# Side-chain swaps in an antibody Fv against a DUF4926 protein

The target is a bacterial DUF4926 domain-containing protein: MIKELDTVVLIRDIREYGLASGDIGVVVYSYKNGDSYEVEFVTADGKTLAVLTLTSKEIRPMKNREILHVREIAEVI

The starting antibody Fv is: VH: EVQLVQSGAEVKKPGSSVKVSCKASGGNFLDYIISWVRQAPGQGLEWMGAIMLIRNKANYAQKFQGRVTITADESTSTAYMELSSLRSEDTAVYYCARNDIDDWYFEYWGQGTLVTVSS VL: NFMLTQPHSVSESPGKTVTISCTRSSGSITDYIVQWYQQRPGSAPTTVIYENNKRPSGVPDRFSGSIDSSSNSASLTISGLKTEDEADYYCQSSYSRVGNHIFGGGTKLTVL

Structure prediction before any mutation:
């Protein structure tokens, strides 16, 4: 069950925002209709890469036995 | 009755800042997102940023990051947009617009605030 | 980044039908939620279509919206054109309720 402030994992790429399956986001808001979430993706320097409205088609909860991993985004300049 | 009433027109010099207010009435202030959209003379609409009021969290268009600050004061039901380091290209009508947090579109718009940047 | 491309202008006679296109340069249009706004001179915009094809209360049913995945575009169709429909029309796409909203460049509709 995904709830506000949960860490979630992308299950597909969102290429126009430079996001890939396995990227980690944080739930900023859970919408009242139950399967829609506002999710923020942030780089390590604290910059917001994207804020997207996502559903269980795009995200899942982090699993208890998962090790966190890092991915460097492509240079945008 | 839902209304978004903006502060009056401003004339500014290049390099200065402007702060436009948007007073919202109707409904519970925290149930909304307030966006700021500008329109240069003879040009189209350009989204600048928004604030999710319940989280007091602003998000900005990349073009305006570093120059724009969006804030809100719940006690007065007022959102603010401040644009710094003004240039002549910033001459525009600035609109605030409101959507219910569960909606996808700008349901109500303020009347617009003309900001003129001239030397 | 991506753009929403609209024709600069369209014109048509009263009583006829016009379609205004809105083509997305990258990413699938079907991944986004599309709105259409009407703006008369000197006025703030108003919504005529939201969530691709829905009308707000008070918008006549001669306004309709559609999505075409094969051309990667959205369309606003106005049937039974009236002189009061003469305005600028903007499409807008969203993947976030609070995040970046992208507007098309706008289309001036002239009703001759």
């Amino acid at each position: 069950m995904i709830k506000e402030l949960d860490t979630v994992v992308l299950i597909r790429d969102i290429r126009e925002y430079g996001l890939a399956s396995g990227d980690i986001g944080v739930v900023v808001y859970s919408y009242k209709n139950g399967d829609s979430y506002e999710v923020e993706f942030v780089t390590a320097d604290g910059k917001t890469l994207a804020v997207l409205t996502l559903t269980s088609k795009e995200i899942r909860p982090m699993k208890n036995r998962e090790i966190l991993h890092v991915r460097e985004i492509a240079e945008v300049i | 009755e839902v209304q978004l009433v903006q502060s009056g027109a401003e004339v500014k010099k290049p390099g200065s800042s402007v702060k436009v207010s948007c007073k919202a009435s109707g409904g519970n202030f925290l149930d909304y997102i307030i966006s700021w959209v500008r329109q240069a003379p003879g040009q189209g609409l350009e989204w600048m940023g928004a604030i999710m009021l319940i989280r007091n969290k602003a998000n900005y268009a990349q073009k305006f990051q570093g120059r724009v600050t969006i804030t809100a004061d719940e006690s007065t039901s007022t959102a603010y947009m401040e644009l710094s380091s003004l240039r002549s290209e910033d001459t525009a009508v600035y609109y605030c617009a409101r959507n219910d947090i569960d909606d996808w579109y700008f349901e109500y718009w303020g009347q617009g605030t003309l900001v003129t940047v001239s030397s | 980044n991506f753009m929403l491309t609209q024709p600069h202008s369209v014109s048509e006679s009263p009583g006829k039908t016009v379609t205004i296109s809105c083509t997305r340069s990258s990413g699938s249009i079907t991944d986004y939620i599309v709105q259409w706004y009407q703006q008369r001179p000197g006025s703030a915009p108003t919504t005529v279509i939201y969530e691709n094809n829905k009308r707000p209360s008070g918008v006549p049913d001669r306004f309709s919206g559609s999505i075409d995945s094969s051309s990667n575009s959205a369309s606003l169709t106005i049937s039974g054109l009236k002189t009061e429909d003469e305005a600028d029309y903007y499409c807008q796409s969203s993947y976030s309720r609070v995040g970046n909203h992208i507007f098309g460049g706008g289309t001036k509709l002239t009703v001759l």

The site centres on target strands carrying Val28, Tyr29, Glu38, Glu40 and Val51 to Thr53, with Glu4 and Tyr31 in loops and Glu16 and Tyr17 in a helix. Antibody residues take the prefix H: (heavy) or L: (light), and target residues have none. Numbering is sequential along each chain. All structures and effects on binding are computed estimates, presumably reasonable but never measured.

## Step 1: H:Phe55 and L:His32

With phenylalanine in place of H:Arg55 and histidine in place of L:Tyr32, predicted binding is greatly reduced. The arginine, in CDR-H2, forms a salt bridge with Glu4, while the CDR-L1 tyrosine hydrogen-bonds to Glu16. The variant cannot be placed reliably, and either swap could be responsible.

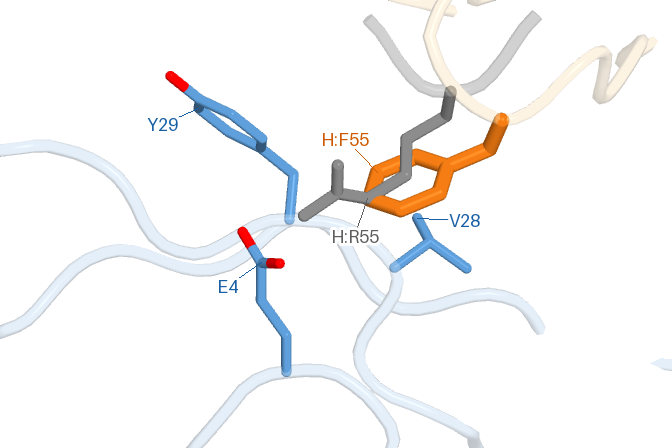
Phenylalanine (orange) in place of H:Arg55 (gray), with target residues Glu4, Val28 and Tyr29 (blue). The close-ups each come from a single predicted structure, whose polar contacts are dashed; the text goes by what most predictions agree on, which may be fewer bonds.

## Step 2: H:Tyr57

Tyrosine in place of H:Lys57 improves predicted binding and is carried forward. The CDR-H2 lysine touches Val28 and pairs with the charge of Glu40. Tyrosine trades that salt bridge for a hydrogen bond and lies across Val28, Glu40 and Val51, so broader packing probably outweighs the lost charge.

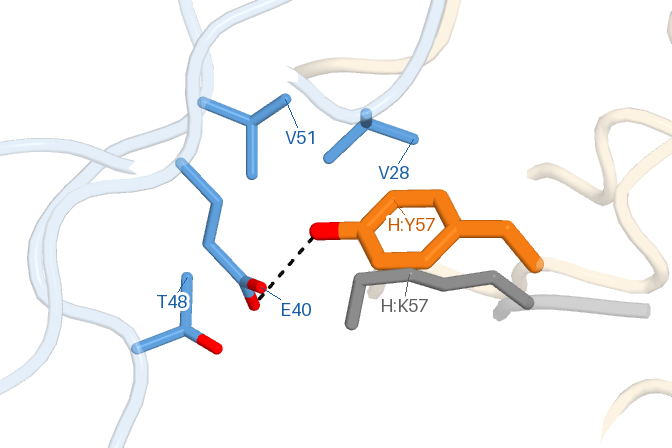
Tyrosine in place of H:Lys57, near Val28, Glu40 and Val51.

## Step 3: H:Phe52 and L:Glu95

The modelled interface deteriorates with phenylalanine in place of H:Met52 and glutamate in place of L:Tyr95. In CDR-H2, phenylalanine keeps methionine's contact with Tyr29 but exchanges Glu38 for Val28. In CDR-L3, glutamate still meets Tyr17 and Leu52 and adds a hydrogen bond to Tyr17. Its charge may suit this acidic site poorly, though neither swap is isolated.

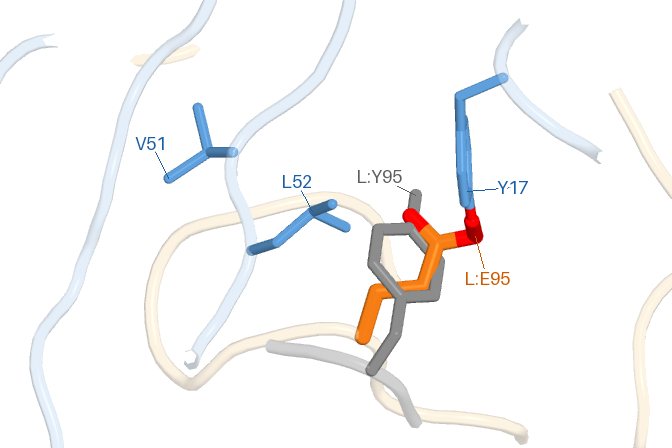
Glutamate in place of L:Tyr95, near Tyr17 and Leu52.

## Step 4: H:Asn102 and L:Val95

Asparagine in place of H:Asp102 and valine in place of L:Tyr95 leave predicted binding essentially unchanged, and neither is kept. The CDR-H3 aspartate hydrogen-bonds to Asn33, whereas asparagine only grazes Tyr31 and Lys32. Valine preserves tyrosine's packing against Tyr17 and Leu52.

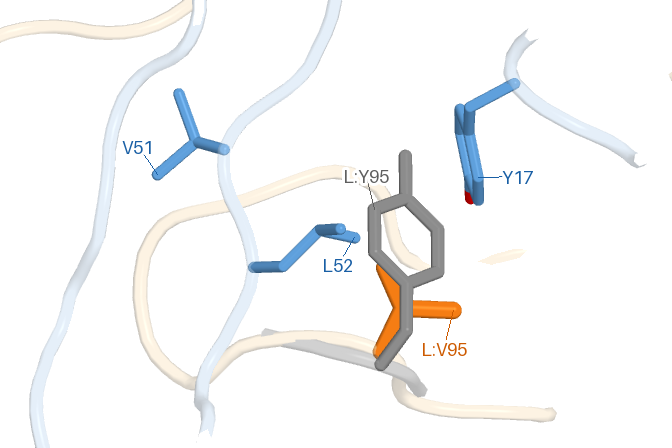
Valine in place of L:Tyr95, near Tyr17 and Leu52.

## Step 5: H:Lys57 and L:Ile97

Lysine in place of H:Tyr57, together with isoleucine in place of L:Arg97, sharply reduces predicted binding. The ring covering Val28 and Val51 is removed, as is the CDR-L3 arginine resting on Tyr31. No dependable complex emerges to show what the replacements do.

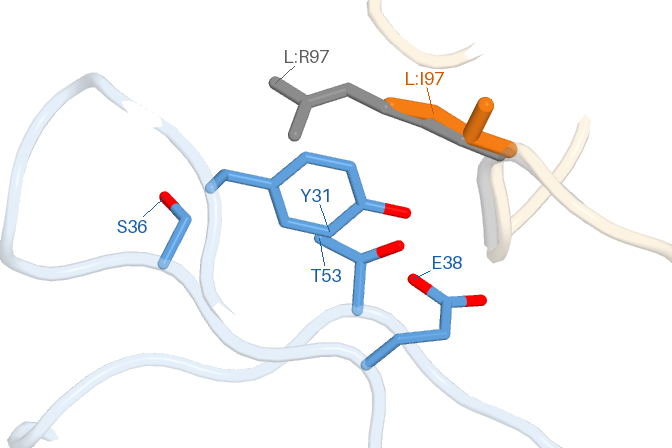
Isoleucine in place of L:Arg97, near Tyr31 and Thr53.

## Step 6: L:Val95

With valine in place of L:Tyr95 alone, predicted binding is about the same, so tyrosine stays. Both residues touch Tyr17 and Leu52 and pair backbone to backbone with Thr53. That hydrogen bond needs no ring, which may explain the tolerance.

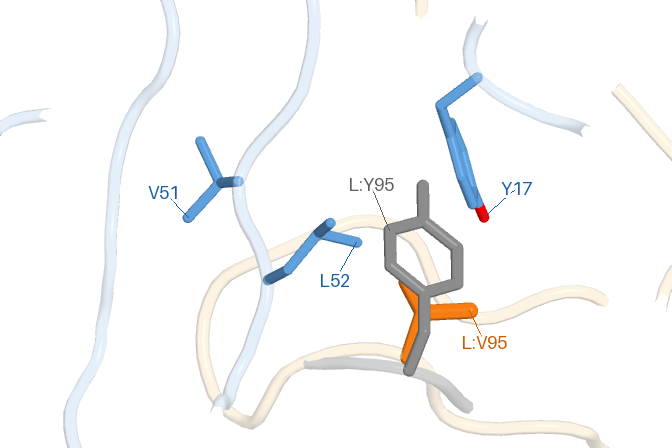
Valine in place of L:Tyr95, with Tyr17, Val51 and Leu52.

## Step 7: H:Phe57 and L:Ile97

Phenylalanine in place of H:Tyr57 and isoleucine in place of L:Arg97 improve the modelled interface, and both enter the best design so far. Phenylalanine gives up the hydrogen bond to Glu40 but retains the ring's packing. Isoleucine keeps the Tyr31 contact and the backbone hydrogen bond to Thr53, and now also leans against Thr53.

The credit cannot be divided. However, step 5 has the same isoleucine and differs only at H:57, so in this setting the predictions strongly prefer phenylalanine there to lysine.

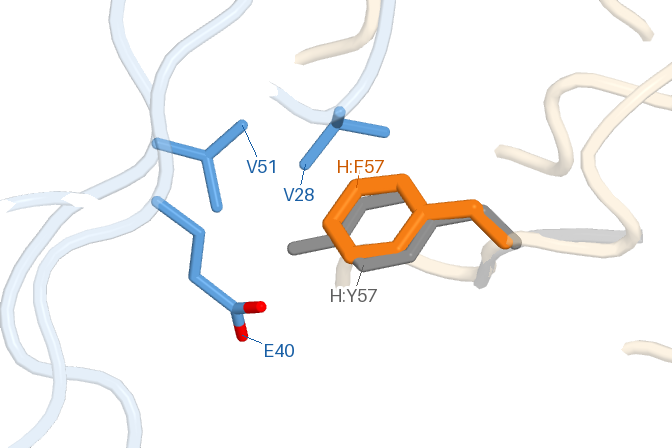
Phenylalanine in place of H:Tyr57, near Val28, Glu40 and Val51.

## Step 8: L:Ile98

Predicted binding holds roughly steady with isoleucine in place of L:Val98, and valine is retained. Either side chain rests against Glu38 from CDR-L3, and the extra carbon finds no new partner.

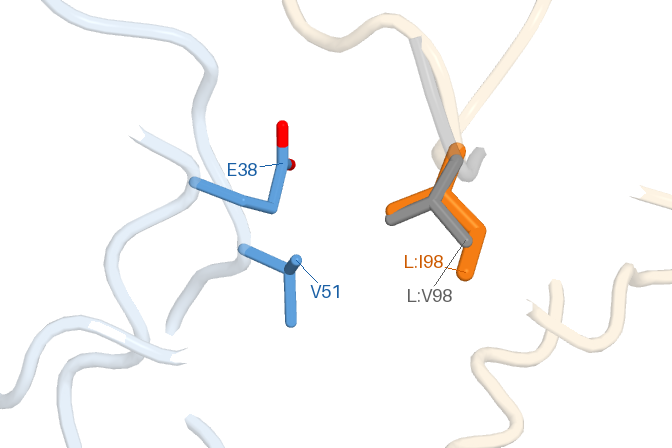
Isoleucine in place of L:Val98, near Glu38 and Val51.

## Step 9: H:Phe55

Phenylalanine in place of H:Arg55, now alone, greatly reduces predicted binding. Arginine bridges to Glu4, hydrogen-bonds to the Val28 backbone and lies against Tyr29. A phenyl ring can supply neither polar interaction, a likely reason that the variant has no convincing bound position. This swap could suffice to explain step 1.

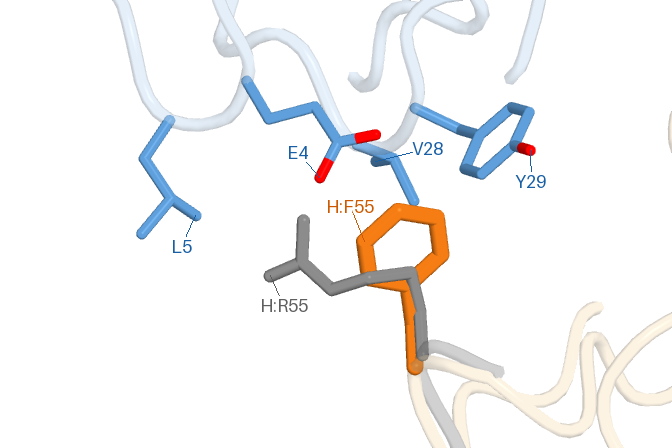
Phenylalanine in place of H:Arg55, overlaid on the earlier pose with Glu4, Val28 and Tyr29.

## Step 10: H:Trp54

With tryptophan in place of H:Ile54, the modelled interface deteriorates severely. The CDR-H2 isoleucine sits against Tyr29. The much larger indole may not fit there, but the variant's placement is too uncertain to confirm a clash.

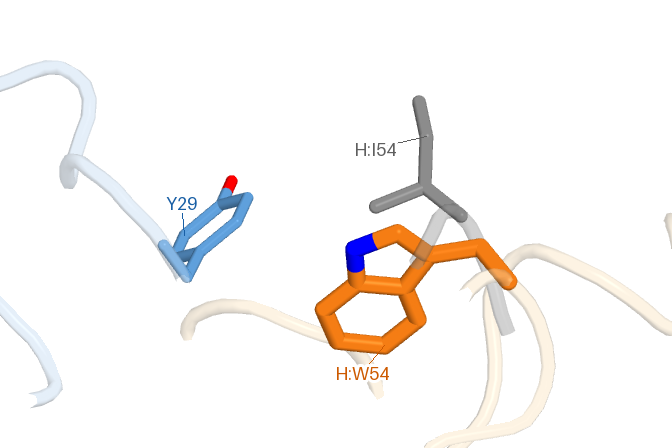
Tryptophan in place of H:Ile54, beside Tyr29.

## Step 11: L:Pro27 and L:Asp96

Proline in place of L:Gly27 and aspartate in place of L:Ser96 reduce predicted binding steeply, leaving no trustworthy complex. The CDR-L1 glycine only brushes Glu16, while the CDR-L3 serine hydrogen-bonds to Glu38 and touches Leu52. Either a stiffened loop or the new charge could be the cause.

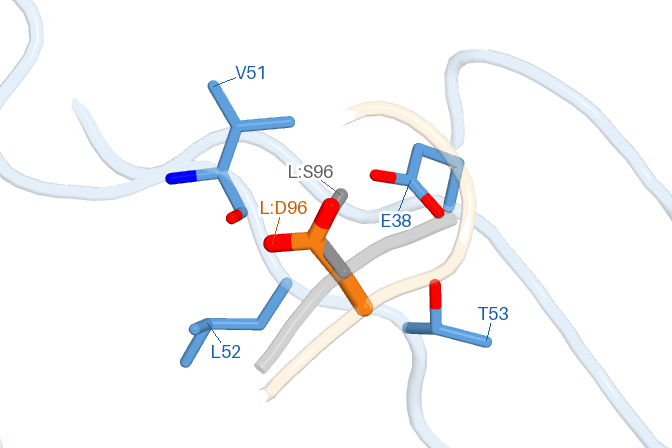
Aspartate in place of L:Ser96, near Glu38 and Leu52.

## Step 12: L:Asp96

Aspartate in place of L:Ser96 by itself also reduces predicted binding greatly, so step 11 needs no proline to explain it. Serine's hydroxyl can donate a hydrogen bond to Glu38, whereas a carboxylate would be expected to repel it. Again the bound geometry is unresolved.

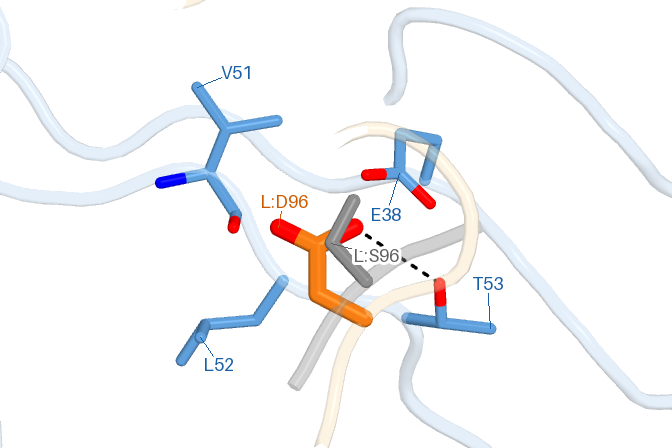
Aspartate in place of L:Ser96, with Glu38, Leu52 and Thr53.

## Step 13: H:Glu55 and H:Ile57

Glutamate in place of H:Arg55 and isoleucine in place of H:Phe57 cause a large deterioration of the modelled interface. Glutamate still touches Tyr29, but loses the Val28 backbone bond and faces Glu4 with a like charge. Isoleucine reaches Val28 but no longer Glu40 or Val51. Both swaps plausibly contribute, and new light-chain hydrogen bonds to Glu16 do not compensate.

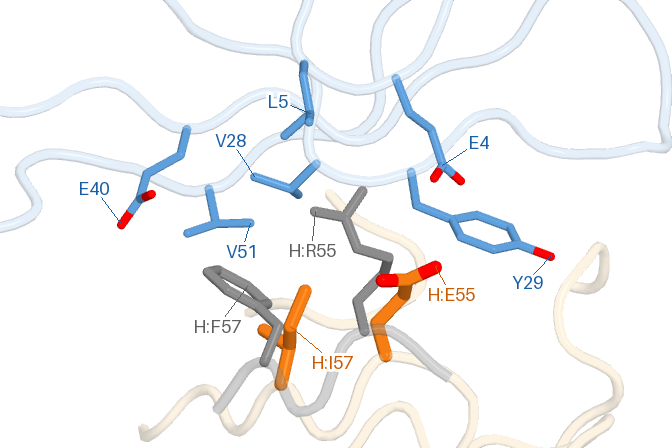
Glutamate in place of H:Arg55 and isoleucine in place of H:Phe57, near Glu4, Val28 and Glu40.

## Step 14: L:Phe95 and L:Arg98

Predicted binding is much reduced with phenylalanine in place of L:Tyr95 and arginine in place of L:Val98. The tyrosine touches Glu16, Tyr17 and Leu52, and the valine touches Glu38, but the variant's contacts cannot be assigned. Because L:95 tolerates valine, suspicion falls on the bulky arginine, although it is not tested alone.

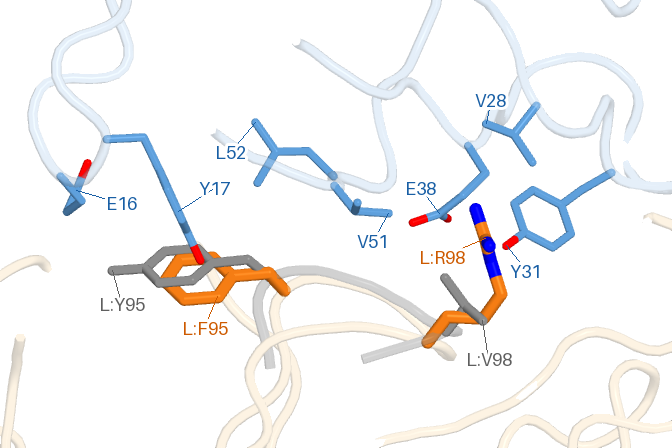
Phenylalanine in place of L:Tyr95 and arginine in place of L:Val98, overlaid on the earlier pose with Tyr17, Glu38 and Leu52.

## Step 15: L:Pro96

Proline in place of L:Ser96 sharply reduces predicted binding, and the model settles on no reliable arrangement. Proline has no hydroxyl for Glu38, and its ring may distort a loop whose neighbouring backbone bonds to Thr53.

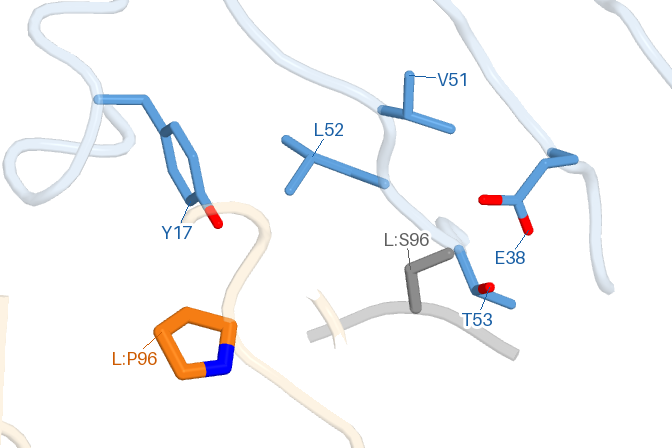
Proline in place of L:Ser96, overlaid on the earlier pose with Glu38, Leu52 and Thr53.

## Step 16: L:Leu98 and L:Pro100

With leucine in place of L:Val98 and proline in place of L:Asn100, the modelled interface deteriorates badly. Valine's packing on Glu38 and asparagine's hydrogen bond to Tyr17 give way to glancing contacts. L:Tyr95 also loses its backbone pairing with Thr53, suggesting that CDR-L3 shifts.

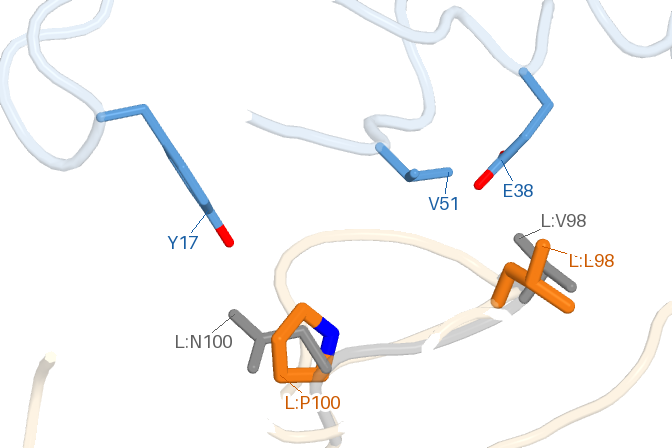
Leucine in place of L:Val98 and proline in place of L:Asn100, near Tyr17, Glu38 and Val51.

## Step 17: H:Val59 and L:Asn95

Predicted binding is improved by valine in place of H:Asn59 and asparagine in place of L:Tyr95, and both are kept. In CDR-H2, valine maintains the Val51 contact with a nonpolar side chain. L:Asn95 trades packing on Glu16 and Tyr17 for a hydrogen bond to Tyr17, while holding Leu52 and Thr53. L:Asn100 also gains a hydrogen bond to the Val51 backbone. Either swap may supply the benefit.

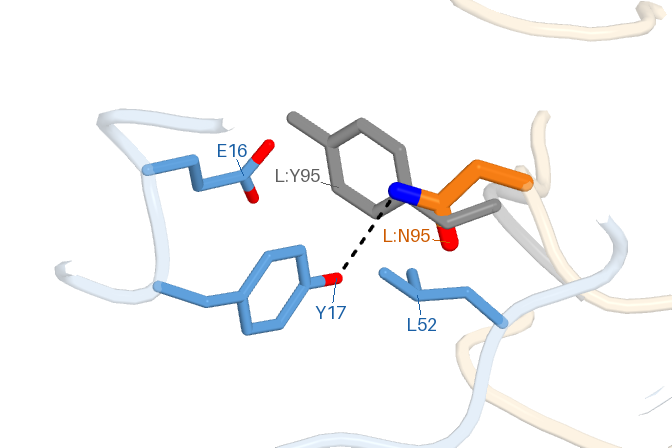
Asparagine in place of L:Tyr95, near Glu16, Tyr17 and Leu52.

## Step 18: L:His96 and L:Tyr97

Histidine in place of L:Ser96 and tyrosine in place of L:Ile97 greatly reduce predicted binding. Rings replace the serine bonded to Glu38 and the isoleucine lying on Tyr31 and Thr53. Crowding is plausible, but no credible complex is available to show it.

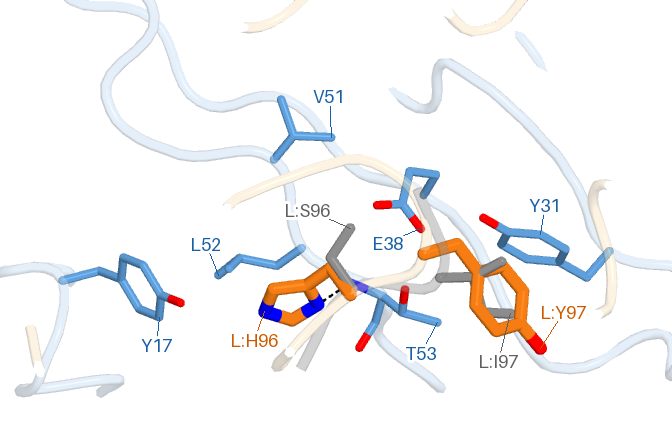
Histidine in place of L:Ser96 and tyrosine in place of L:Ile97, near Tyr31, Glu38 and Thr53.

## What this target wants from a binder

The best design overall comes from step 17. It carries H:Phe57, H:Val59, L:Asn95 and L:Ile97, and its predicted binding is greatly improved over the start.

Its sequence is: VH: EVQLVQSGAEVKKPGSSVKVSCKASGGNFLDYIISWVRQAPGQGLEWMGAIMLIRNFAVYAQKFQGRVTITADESTSTAYMELSSLRSEDTAVYYCARNDIDDWYFEYWGQGTLVTVSS VL: NFMLTQPHSVSESPGKTVTISCTRSSGSITDYIVQWYQQRPGSAPTTVIYENNKRPSGVPDRFSGSIDSSSNSASLTISGLKTEDEADYYCQSSNSIVGNHIFGGGTKLTVL

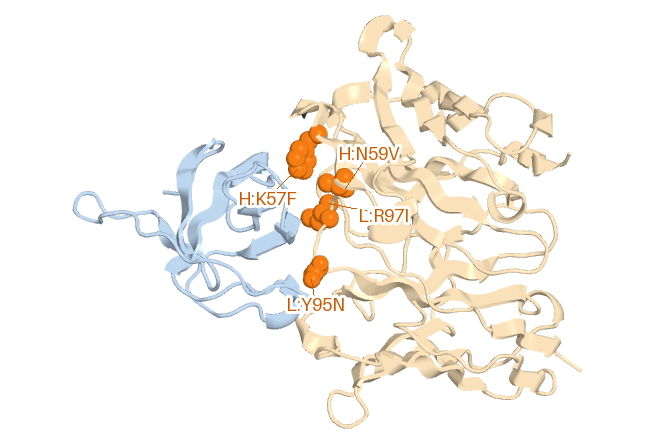
The final complex, with the target pale blue, the binder pale orange and side chains differing from the start as orange spheres.

CDR-H2 and CDR-L3 carry most of the confidently modelled interface. In CDR-H2, the predictions favor arginine at H:55 for Glu4 and the Val28 backbone, and an aromatic ring at H:57 across Val28, Glu40 and Val51. Aliphatic H:Met52 and H:Ile54 cover Tyr29, while H:Val59 meets Val51.

In CDR-L3, they favor a backbone that hydrogen-bonds to Thr53, with the small donor L:Ser96 facing Glu38. Valine or isoleucine serves at L:98, and L:Asn100 reaches Tyr17. Position L:95 is more permissive, accepting tyrosine, valine or asparagine. The support for L:Asn95, L:Ile97 and H:Val59 comes only from paired swaps.

The predictions argue against replacing H:Arg55, putting tryptophan at H:54, or putting aspartate or proline at L:96. Less certainly, they also discourage rings at L:96 and L:97, arginine or leucine at L:98, and proline at L:100.